The target surface that this binder covers centres on one strand, where greasy side chains sit among charged ones. Loops on either side add basic and acidic residues. The target is a putative Se/S carrier protein-like domain-containing protein from Acidaminobacter, and the binder is an antibody Fv with a heavy chain (H:) and a light chain (L:).

Every structure and every outcome here is computed by a prediction model; no assay has measured any binding.

Target sequence: MADTYLIATFHTHAGALKFERKLKAVDESCKLMPVPRKISSSCGVCARFSFEDYQDLVFEDLDAVYRVNGQEFLRLWTNEVD

Starting binder sequence, heavy chain then light chain: VH: QVQLQESGPGLVKPSETLSLTCTVSGGSVSSSYYYWGWIRQPPGKGLEWIGSIDYTGRASYNPSLKSRVTISVDTSKNQFSLKMNSMTAADTAVYYCARIERAVISLFGPSTPGGKLYWGQGTLVTVSS VL: QSALTQPPSVSGAPGQRVAISCTGSSANFARGNYVHWYQQLPRTAPKLLIYGNDKRASGVPDRFSGSQSGTSASLVITGLQPEDEADYFCQSSTRNLLDLVFGTGTKVTVL

Predicted structure:
């Protein structure tokens, strides 16, 4: 399973843009994309990224973080807000 | 059927390092469906999480113990281990290893909620001079 | 960070109902962060009793039930029996799901 990556979900689209800026501040990037069908999210946009130290970047609008491993989503982090 | 067995010394001198190993049979420490934890219970007291490690080798530790704890995996022996430095009498406890179910959302199969534990038998570690 | 809060003890006569609360922060009960319950008989390892807030483990009698709402979870034992005398622990996680958080434990005494 060589092709693993992370995705982040958000409460709002503004949250996705904020996360993108936070990644750029640490010389990282992401690809904004539609949230996969089985992932529940109030915002239809997620960020695909590879920065493993994402817990340094958490903020109020970050909803959840998953590791994508083939056709499975491993939930790594979840926000207490709604 | 998975089985977890703790092994290591039952007696440790103050200031020395505790080394415990958990041997996994009927399953793999490399499985992406699980992560592996150490928990302790002083006699007559509650359960305290020490730390956990996942299949990628990333660990998380109880902040109160983090400075003196290391958890590692040896995939060739299908084992994971605990090292705890600077032992004191307050560290006397039963030490458990555990398998922790990972939360997984599967596109084509049932999802798992995650978080539940399967416990080893426990091993008493006494810190005494 | 902080342990989940449980009452130190509860008691009841055989046949009665007892309930054990488990309270924590909103992080411990965040979406996708489930509560599990363990029964611990004297000098034994804890044994899974309830998982995923309200599901009974294999072999657990119907008199045990679990629930979760807000920042609280509850284990209810109806028809209390002498063999139910044990310590009971709840368990969840933090926002980082690799972390475990245990309840402070409740001793159930059958009178």
């Amino acid at each position: 399973m060589a092709d693993t990556y992370l995705i982040a979900t958000f409460h709002t689209h503004a949250g996705a843009l904020k996360f993108e800026r936070k990644l750029k501040a640490v010389d990282e990037s992401c690809k904004l994309m539609p949230v996969p069908r089985k992932i529940s999210s109030s915002c239809g946009v997620c960020a695909r990224f590879s920065f493993e130290d994402y817990q340094d970047l958490v903020f109020e609008d970050l909803d959840a973080v998953y590791r994508v491993n083939g056709q499975e989503f491993l939930r790594l982090w979840t926000n207490e807000v709604d | 059927q998975v089985q977890l067995q703790e092994s290591g010394p039952g007696l440790v001198k103050p200031s020395e390092t505790l080394s415990l190993t958990c041997t996994v049979s009927g399953g793999s420490v490399s499985s992406s469906y699980y992560y592996w934890g150490w928990i302790r219970q002083p006699p007559g007291k509650g359960l305290e999480w020490i730390g956990s490690i996942d299949y990628t080798g990333r660990a998380s530790y109880n902040p109160s113990l983090k400075s003196r704890v290391t958890i590692s995996v040896d995939t060739s022996k299908n084992q994971f281990s605990l090292k705890m430095n600077s032992m004191t009498a307050a560290d006397t406890a039963v030490y458990y290893c555990a398998r922790i179910e990972r939360a997984v959302i599967s596109l084509f199969g049932p999802s798992t909620p995650g978080g539940k534990l399967y416990w080893g038998q426990g091993t008493l570690v006494t810190v005494s001079s | 960070q902080s342990a989940l809060t449980q009452p130190p003890s509860v008691s009841g006569a055989p046949g009665q109902r007892v309930a054990i609360s488990c309270t924590g922060s909103s992080a411990n009960f965040a979406r996708g962060n489930y509560v599990h319950w363990y029964q611990q008989l004297p000098r034994t390892a804890p044994k899974l009793l309830i998982y995923g807030n309200d599901k009974r483990a294999s072999g657990v009698p119907d008199r045990f039930s679990g629930s979760q709402s807000g920042t609280s979870a509850s284990l209810v034992i109806t028809g209390l029996q002498p063999e139910d005398e044990a310590d009971y622990f709840c368990q969840s996680s933090t926002r980082n799901l690799l972390d475990l958080v245990f309840g402070t434990g409740t001793k159930v005494t059958v009178l």

Residues are numbered sequentially along each chain as shown, not by an antibody scheme. Binder residues carry H: or L:, and target residues carry no prefix.

In the starting model, the heavy chain's third loop, CDR-H3, runs along the target strand. The backbones of H:A103, H:I105 and H:L107 hydrogen-bond with those of R75, F73 and Q71. H:I105 nestles among K38, I39 and Y66. The light chain's CDR-L3 pairs in the same way with L76 and T78, through L:L97 and L:R95. Charge pairs join L:R95 to E80 and L:R31 to D63.

Each mutant below is compared with the parent sequence, meaning the best design so far. A mutant predicted to be better becomes the new parent; otherwise the parent stays.

## Mutant 1: H:R58Y with H:R102Y

Before I put H:R58Y (CDR-H2) and H:R102Y (CDR-H3) on the order sheet, tell me: do they hurt binding to the target?

Result: No, the pair is predicted to be essentially neutral, and the parent sequence stays. H:R58 is only marginally near E52 and R67, while H:Y58 hydrogen-bonds to Q55 and rests against it. H:R102 lies on L74, and H:Y102 covers both L74 and L76. H:V104, however, loses its own contact with L74. The new contacts may simply offset the lost one.

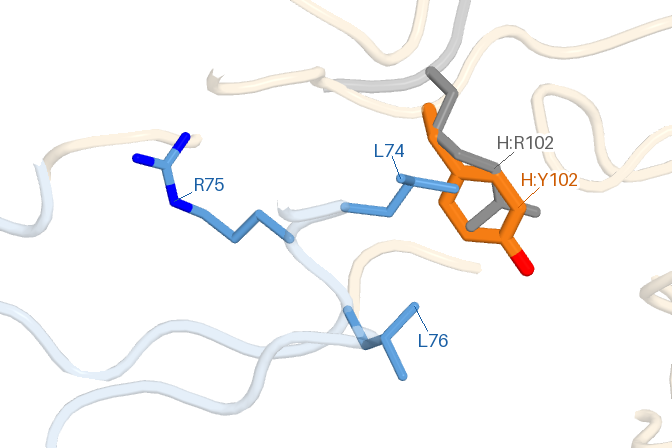
Close-up of H:R102Y, with the old side chain in gray, the new one in orange and target residues L74, R75 and L76 in blue. These views use one predicted model apiece and draw its polar contacts as dashes; only those that persist from model to model count as bonds in the text.

## Mutant 2: H:Y55A with L:S26V

Does the binder bind the target better with H:Y55A (CDR-H2) and L:S26V (CDR-L1)?

Result: No, about the same, by prediction, so neither mutation is carried forward. H:Y55 leans on L74, and the small H:A55 reaches nothing on the target. L:S26 sits against E80, and L:V26 stays there. Nearby, H:R58 picks up a salt bridge with E52. That new charge pair may make up for the lost tyrosine contact.

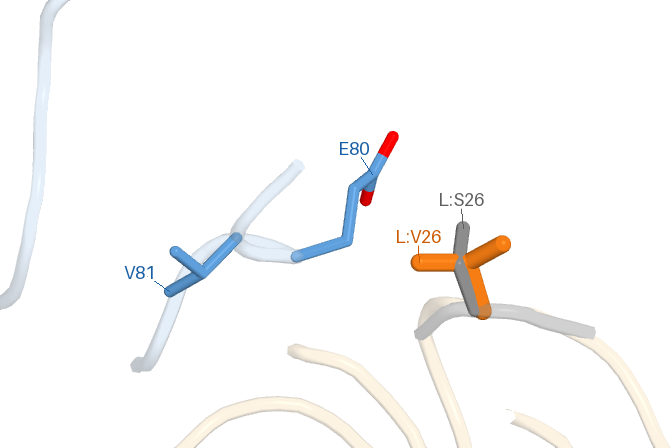
Close-up of L:S26V beside target residues E80 and V81.

## Mutant 3: L:R31L

Is L:R31L, in CDR-L1, likely to make the binder stickier toward the target?

Result: No, stickiness is predicted to be unchanged, and the parent sequence stays. L:R31 forms a salt bridge with D63, sits near the like-charged R75, and hydrogen-bonds to T78 through its backbone. L:L31 has none of these contacts. The whole binder also shifts in the model: L:R95 and L:N96 lose contacts with W77, T78 and Q55, while H:Y33 gains N69 and L74, and H:R58 gains Q55. The altered pose may balance losses with gains, so this is not a clean test of the arginine.

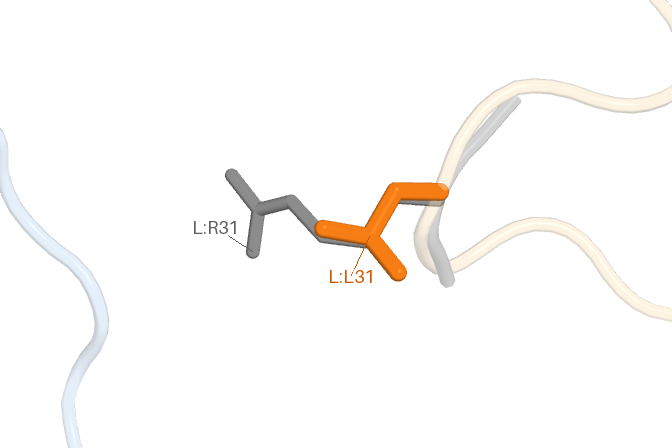
Close-up of L:R31L, with the old binder laid onto the new pose; no target residue is close enough to be drawn.

## Mutant 4: H:F108N with L:R95N

Will the target be bound less tightly after H:F108N (CDR-H3) and L:R95N (CDR-L3)?

Result: No, more tightly, according to the prediction, and both mutations enter the parent sequence. H:F108 rests on Q71, whereas H:N108 hydrogen-bonds to it. L:R95 gives up its salt bridge with E80, but L:N95 keeps the backbone pairing with T78, and its side chain adds a hydrogen bond to the T78 backbone. L:R31 also gains a hydrogen bond to the backbone of S40. A polar asparagine plausibly suits the polar Q71 better than phenylalanine does, though the pair cannot show which mutation matters.

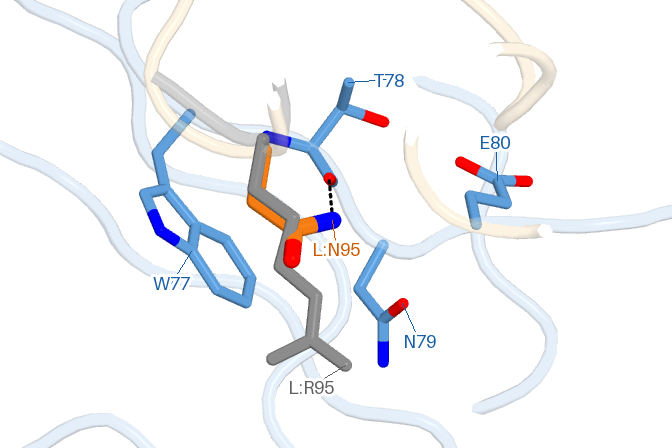
Close-up of L:R95N beside target residues W77, T78, N79 and E80.

## Mutant 5: H:L107Y with L:L97A

Before I put H:L107Y (CDR-H3) and L:L97A (CDR-L3) on the order sheet, tell me: do they hurt binding to the target?

Result: Yes, binding is predicted to suffer badly, and the parent sequence stays. H:L107 lies among R37, K38, Q71 and F73. H:Y107 still touches all four but loses a backbone hydrogen bond to K38. L:L97 spans R75, L76 and T78, while L:A97 touches only L76, though its backbone pairing there survives. H:N108 also loses its hydrogen bond to Q71. The smaller alanine covers less greasy surface, which probably contributes, but the two mutations cannot be separated.

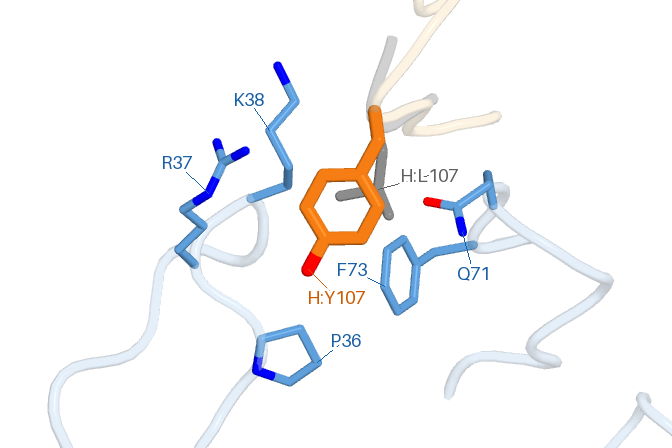
Close-up of H:L107Y beside target residues P36, R37, K38, Q71 and F73.

## Mutant 6: H:L107I with H:N108H

Does the binder bind the target better with H:L107I and H:N108H, neighbours in CDR-H3?

Result: No, worse, by prediction, so the parent sequence is unchanged. H:I107 keeps Q71 and F73 but loses R37 and K38, which H:L107 reaches. H:H108 preserves the hydrogen bond to Q71 that H:N108 makes. H:I105 also loses its contact with I39. The branched isoleucine seems to cover this patch less fully than leucine, although the histidine may share the blame.

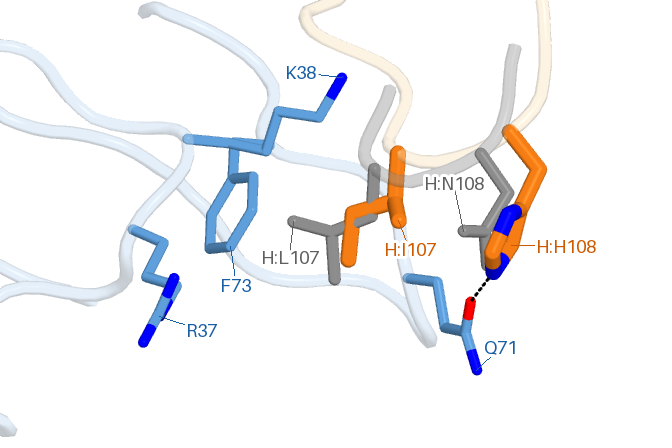
Close-up of H:L107I and H:N108H beside target residues R37, K38, Q71 and F73.

## Mutant 7: H:V104W with L:N33M

Are H:V104W (CDR-H3) and L:N33M (CDR-L1) likely to make the binder stickier toward the target?

Result: No, likely less sticky, the model predicts, and the parent sequence stays. H:V104 touches E72 and L74, and so does H:W104. L:N33 is only marginally near T78, and L:M33 loses even that. Elsewhere, H:L107 drops R37 and L:A30 drops T78. Tryptophan is far bulkier than valine yet reaches no new target residue, so crowding is one possible reason.

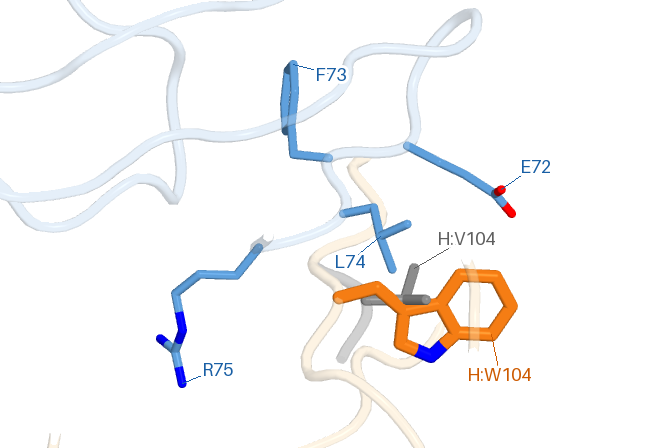
Close-up of H:V104W beside target residues E72, F73, L74 and R75.

## Mutant 8: H:R102M

Will the target be bound less tightly after H:R102M, in CDR-H3?

Result: No, more tightly, by prediction, and H:M102 joins the parent sequence. H:R102 and H:M102 both rest on L74, and H:Y55 now touches L74 as well. An uncharged, greasy side chain plausibly suits leucine better than arginine does. That reason is tentative, because H:R102Y also removed the charge without a predicted gain, albeit alongside H:R58Y.

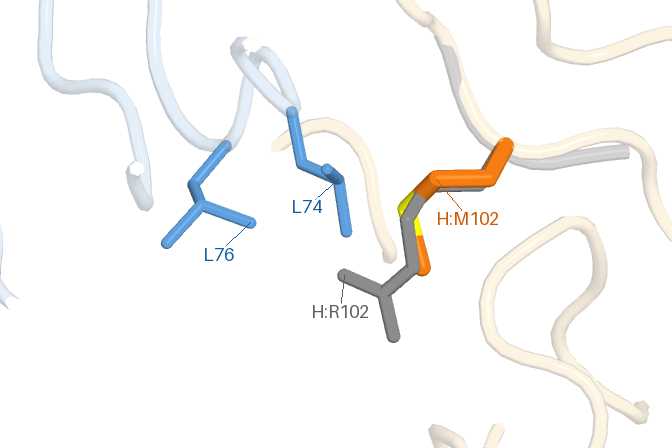
Close-up of H:R102M beside target residues L74 and L76.

## Mutant 9: H:L107M with L:G32E

Before I put H:L107M (CDR-H3) and L:G32E (CDR-L1) on the order sheet, tell me: do they hurt binding to the target?

Result: Yes, binding is predicted to suffer, and the parent sequence stays. H:M107 keeps every contact of H:L107, with K38, Q71 and F73, and adds R37. L:G32 is barely within reach of R75, while L:E32 forms a salt bridge with it. The one recorded loss is the hydrogen bond from H:N108 to Q71. The contacts mostly look improved, so they do not readily explain the decline.

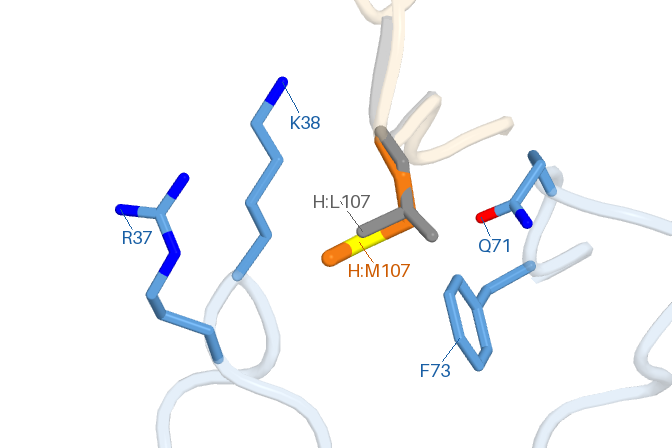
Close-up of H:L107M beside target residues R37, K38, Q71 and F73.

## Mutant 10: H:R58E with L:N96L

Does the binder bind the target better with H:R58E (CDR-H2) and L:N96L (CDR-L3)?

Result: No, worse, the model predicts, so neither mutation is kept. H:R58 sits against E52 and forms a salt bridge with D53. H:E58 instead places a negative charge close to D53. L:N96 rests on Q55, and L:L96 covers Q55 and W77. The reversed charge is a likely contributor, since like charges repel, but the leucine's share is unknown.

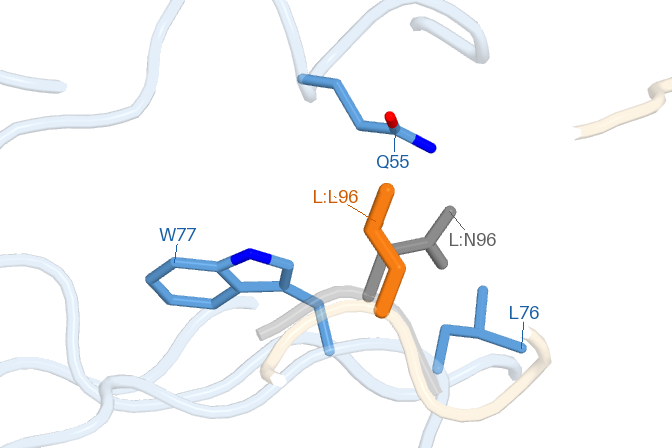
Close-up of L:N96L beside target residues Q55, L76 and W77.

## Mutant 11: H:T56R

Is H:T56R, in CDR-H2, likely to make the binder stickier toward the target?

Result: No, stickiness is predicted to be unchanged, and the parent sequence stays. H:T56 is only marginally near R67. H:R56 forms a salt bridge with E52 but also lies against R67, which carries the same charge. The attraction and the repulsion may roughly cancel.

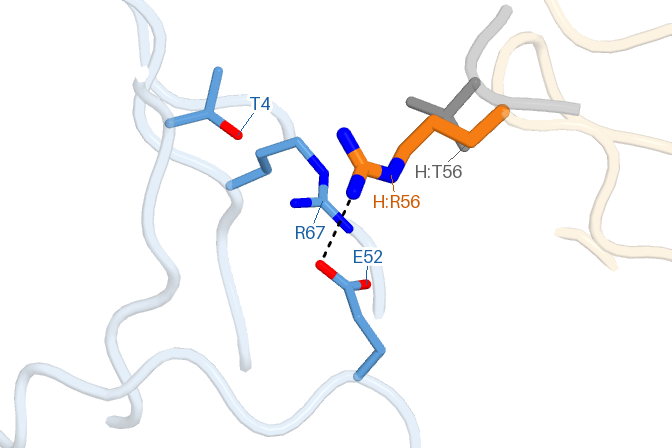
Close-up of H:T56R beside target residues T4, E52 and R67.

## Mutant 12: H:L107V with L:G32A

Will the target be bound less tightly after H:L107V (CDR-H3) and L:G32A (CDR-L1)?

Result: Yes, less tightly, by prediction, and the parent sequence stays. H:V107 keeps the backbone pairing with Q71 but loses the contacts H:L107 makes with K38 and F73. L:A32 now touches R75, while L:R31 loses its backbone hydrogen bond to T78. Valine is shorter than leucine and probably covers too little here, though L:G32A may also contribute.

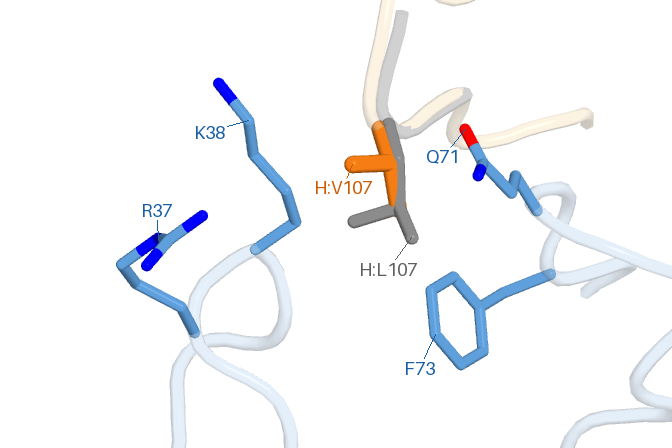
Close-up of H:L107V beside target residues R37, K38, Q71 and F73.

## Mutant 13: H:S106G with L:R31Y

Before I put H:S106G (CDR-H3) and L:R31Y (CDR-L1) on the order sheet, tell me: do they hurt binding to the target?

Result: Yes, binding is predicted to suffer, and the parent sequence stays. The backbone of H:S106 hydrogen-bonds to K38, and H:G106 loses that bond. L:Y31 keeps the backbone bond to T78, gains one with E80, and removes the positive charge near R75. H:I105 loses I39, and H:N108 loses its bond to Q71. Glycine is more flexible than serine and may hold the loop less firmly, but the pair leaves this unproven.

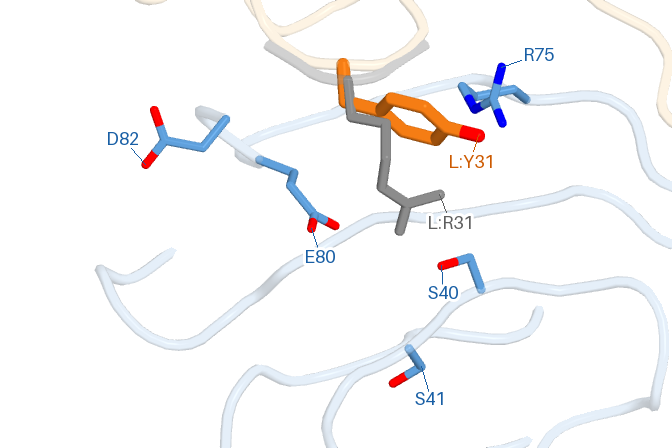
Close-up of L:R31Y beside target residues S40, S41, R75, E80 and D82.

## Mutant 14: H:A103T with L:N95K

Does the binder bind the target better with H:A103T (CDR-H3) and L:N95K (CDR-L3)?

Result: Yes, better, by prediction, and both mutations enter the parent sequence. H:T103 keeps the backbone pairing of H:A103 with R75 and adds side-chain contact there. L:N95 touches W77 and bonds to T78. L:K95 keeps the backbone pairing with T78, hydrogen-bonds to N79 and forms a salt bridge with E80. H:Y33 also gains N69 and L74. Lysine's positive charge plausibly suits the acidic E80, but credit stays shared with H:A103T.

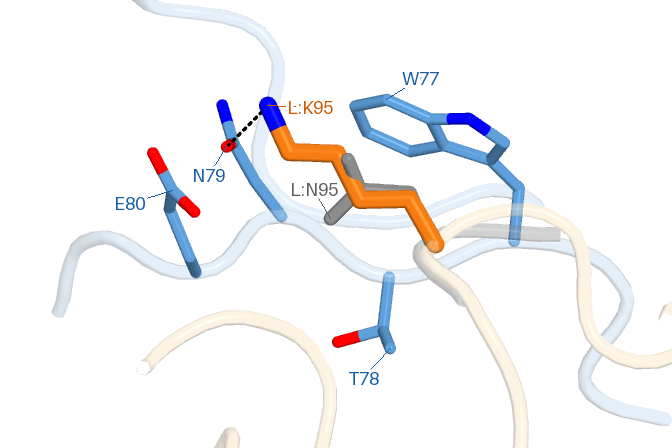
Close-up of L:N95K beside target residues W77, T78, N79 and E80.

## Mutant 15: H:Y55E with H:I105H

Are H:Y55E (CDR-H2) and H:I105H (CDR-H3) likely to make the binder stickier toward the target?

Result: No, the binder is predicted to be far less sticky, and the parent sequence stays. H:Y55 now rests on R67, and H:E55 makes no lasting contact with the target. H:I105 sits among K38, I39 and Y66. H:H105 loses K38 but keeps the other two and the backbone pairing with F73. Histidine is more polar than isoleucine and probably fits this largely greasy site less well, though the pair does not isolate it.

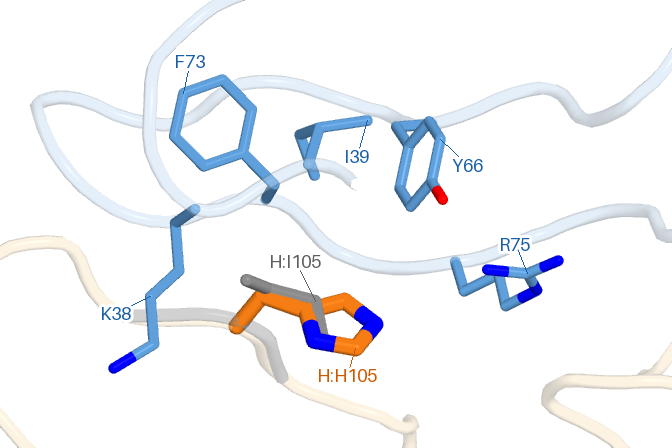
Close-up of H:I105H beside target residues K38, I39, Y66, F73 and R75.

## Mutant 16: H:N108T

Will the target be bound less tightly after H:N108T, in CDR-H3?

Result: No, equally tightly, by prediction, so the parent sequence stays. H:N108 hydrogen-bonds to Q71, while H:T108 only rests against it. Both side chains are small and polar, which may be why the swap costs little.

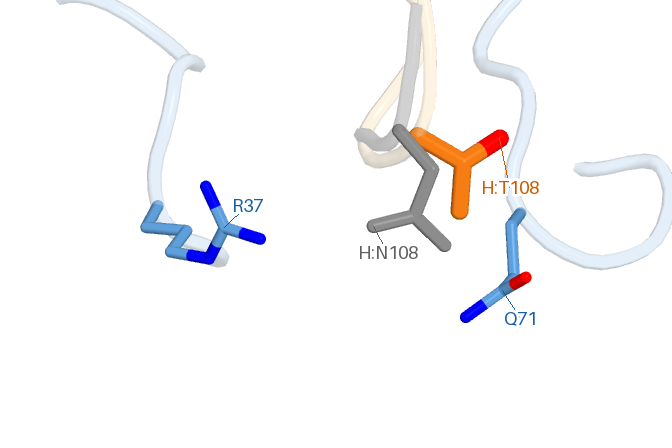
Close-up of H:N108T beside target residues R37 and Q71.

## What this target wants from a binder

The best design is the parent sequence left standing after the last mutant. It differs from the start by H:R102M, H:A103T, H:F108N and L:R95K, and is predicted to bind far better than the start.

Final binder sequence, heavy chain then light chain: VH: QVQLQESGPGLVKPSETLSLTCTVSGGSVSSSYYYWGWIRQPPGKGLEWIGSIDYTGRASYNPSLKSRVTISVDTSKNQFSLKMNSMTAADTAVYYCARIEMTVISLNGPSTPGGKLYWGQGTLVTVSS VL: QSALTQPPSVSGAPGQRVAISCTGSSANFARGNYVHWYQQLPRTAPKLLIYGNDKRASGVPDRFSGSQSGTSASLVITGLQPEDEADYFCQSSTKNLLDLVFGTGTKVTVL

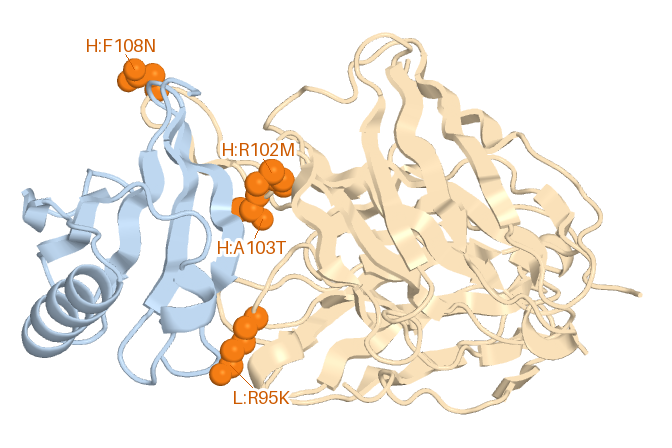
The whole final complex, with the target in pale blue, the binder in pale orange and the side chains that differ from the start as orange spheres.

The predictions favor a CDR-H3 that keeps its backbone pairing along R75, F73 and Q71. Within it, H:107 favors leucine: tyrosine, isoleucine, methionine and valine all came out worse, though each arrived with a second mutation. H:105 appears to want a greasy side chain among K38, I39 and Y66. H:102, over L74, does well with methionine, the clearest single gain here. H:104 looks better small and greasy than as tryptophan. At H:108, facing Q71, asparagine and threonine are predicted to be equivalent.

On the light chain, L:97 probably needs a greasy side chain larger than alanine to cover R75, L76 and T78. L:95 lies beside E80, where lysine is in the best design, but asparagine also appeared in a predicted improvement, so a positive charge is helpful at most, not proven essential. L:31 tolerates leucine, with a shifted pose.

Around E52 and D53, avoid a negative charge at H:58; arginine fits, and tyrosine seems tolerated. At H:55, alanine looks harmless while glutamate came with a large predicted loss, shared with H:I105H. Finally, an added salt bridge is no guarantee: the ones gained at H:56 and L:32 brought no predicted improvement.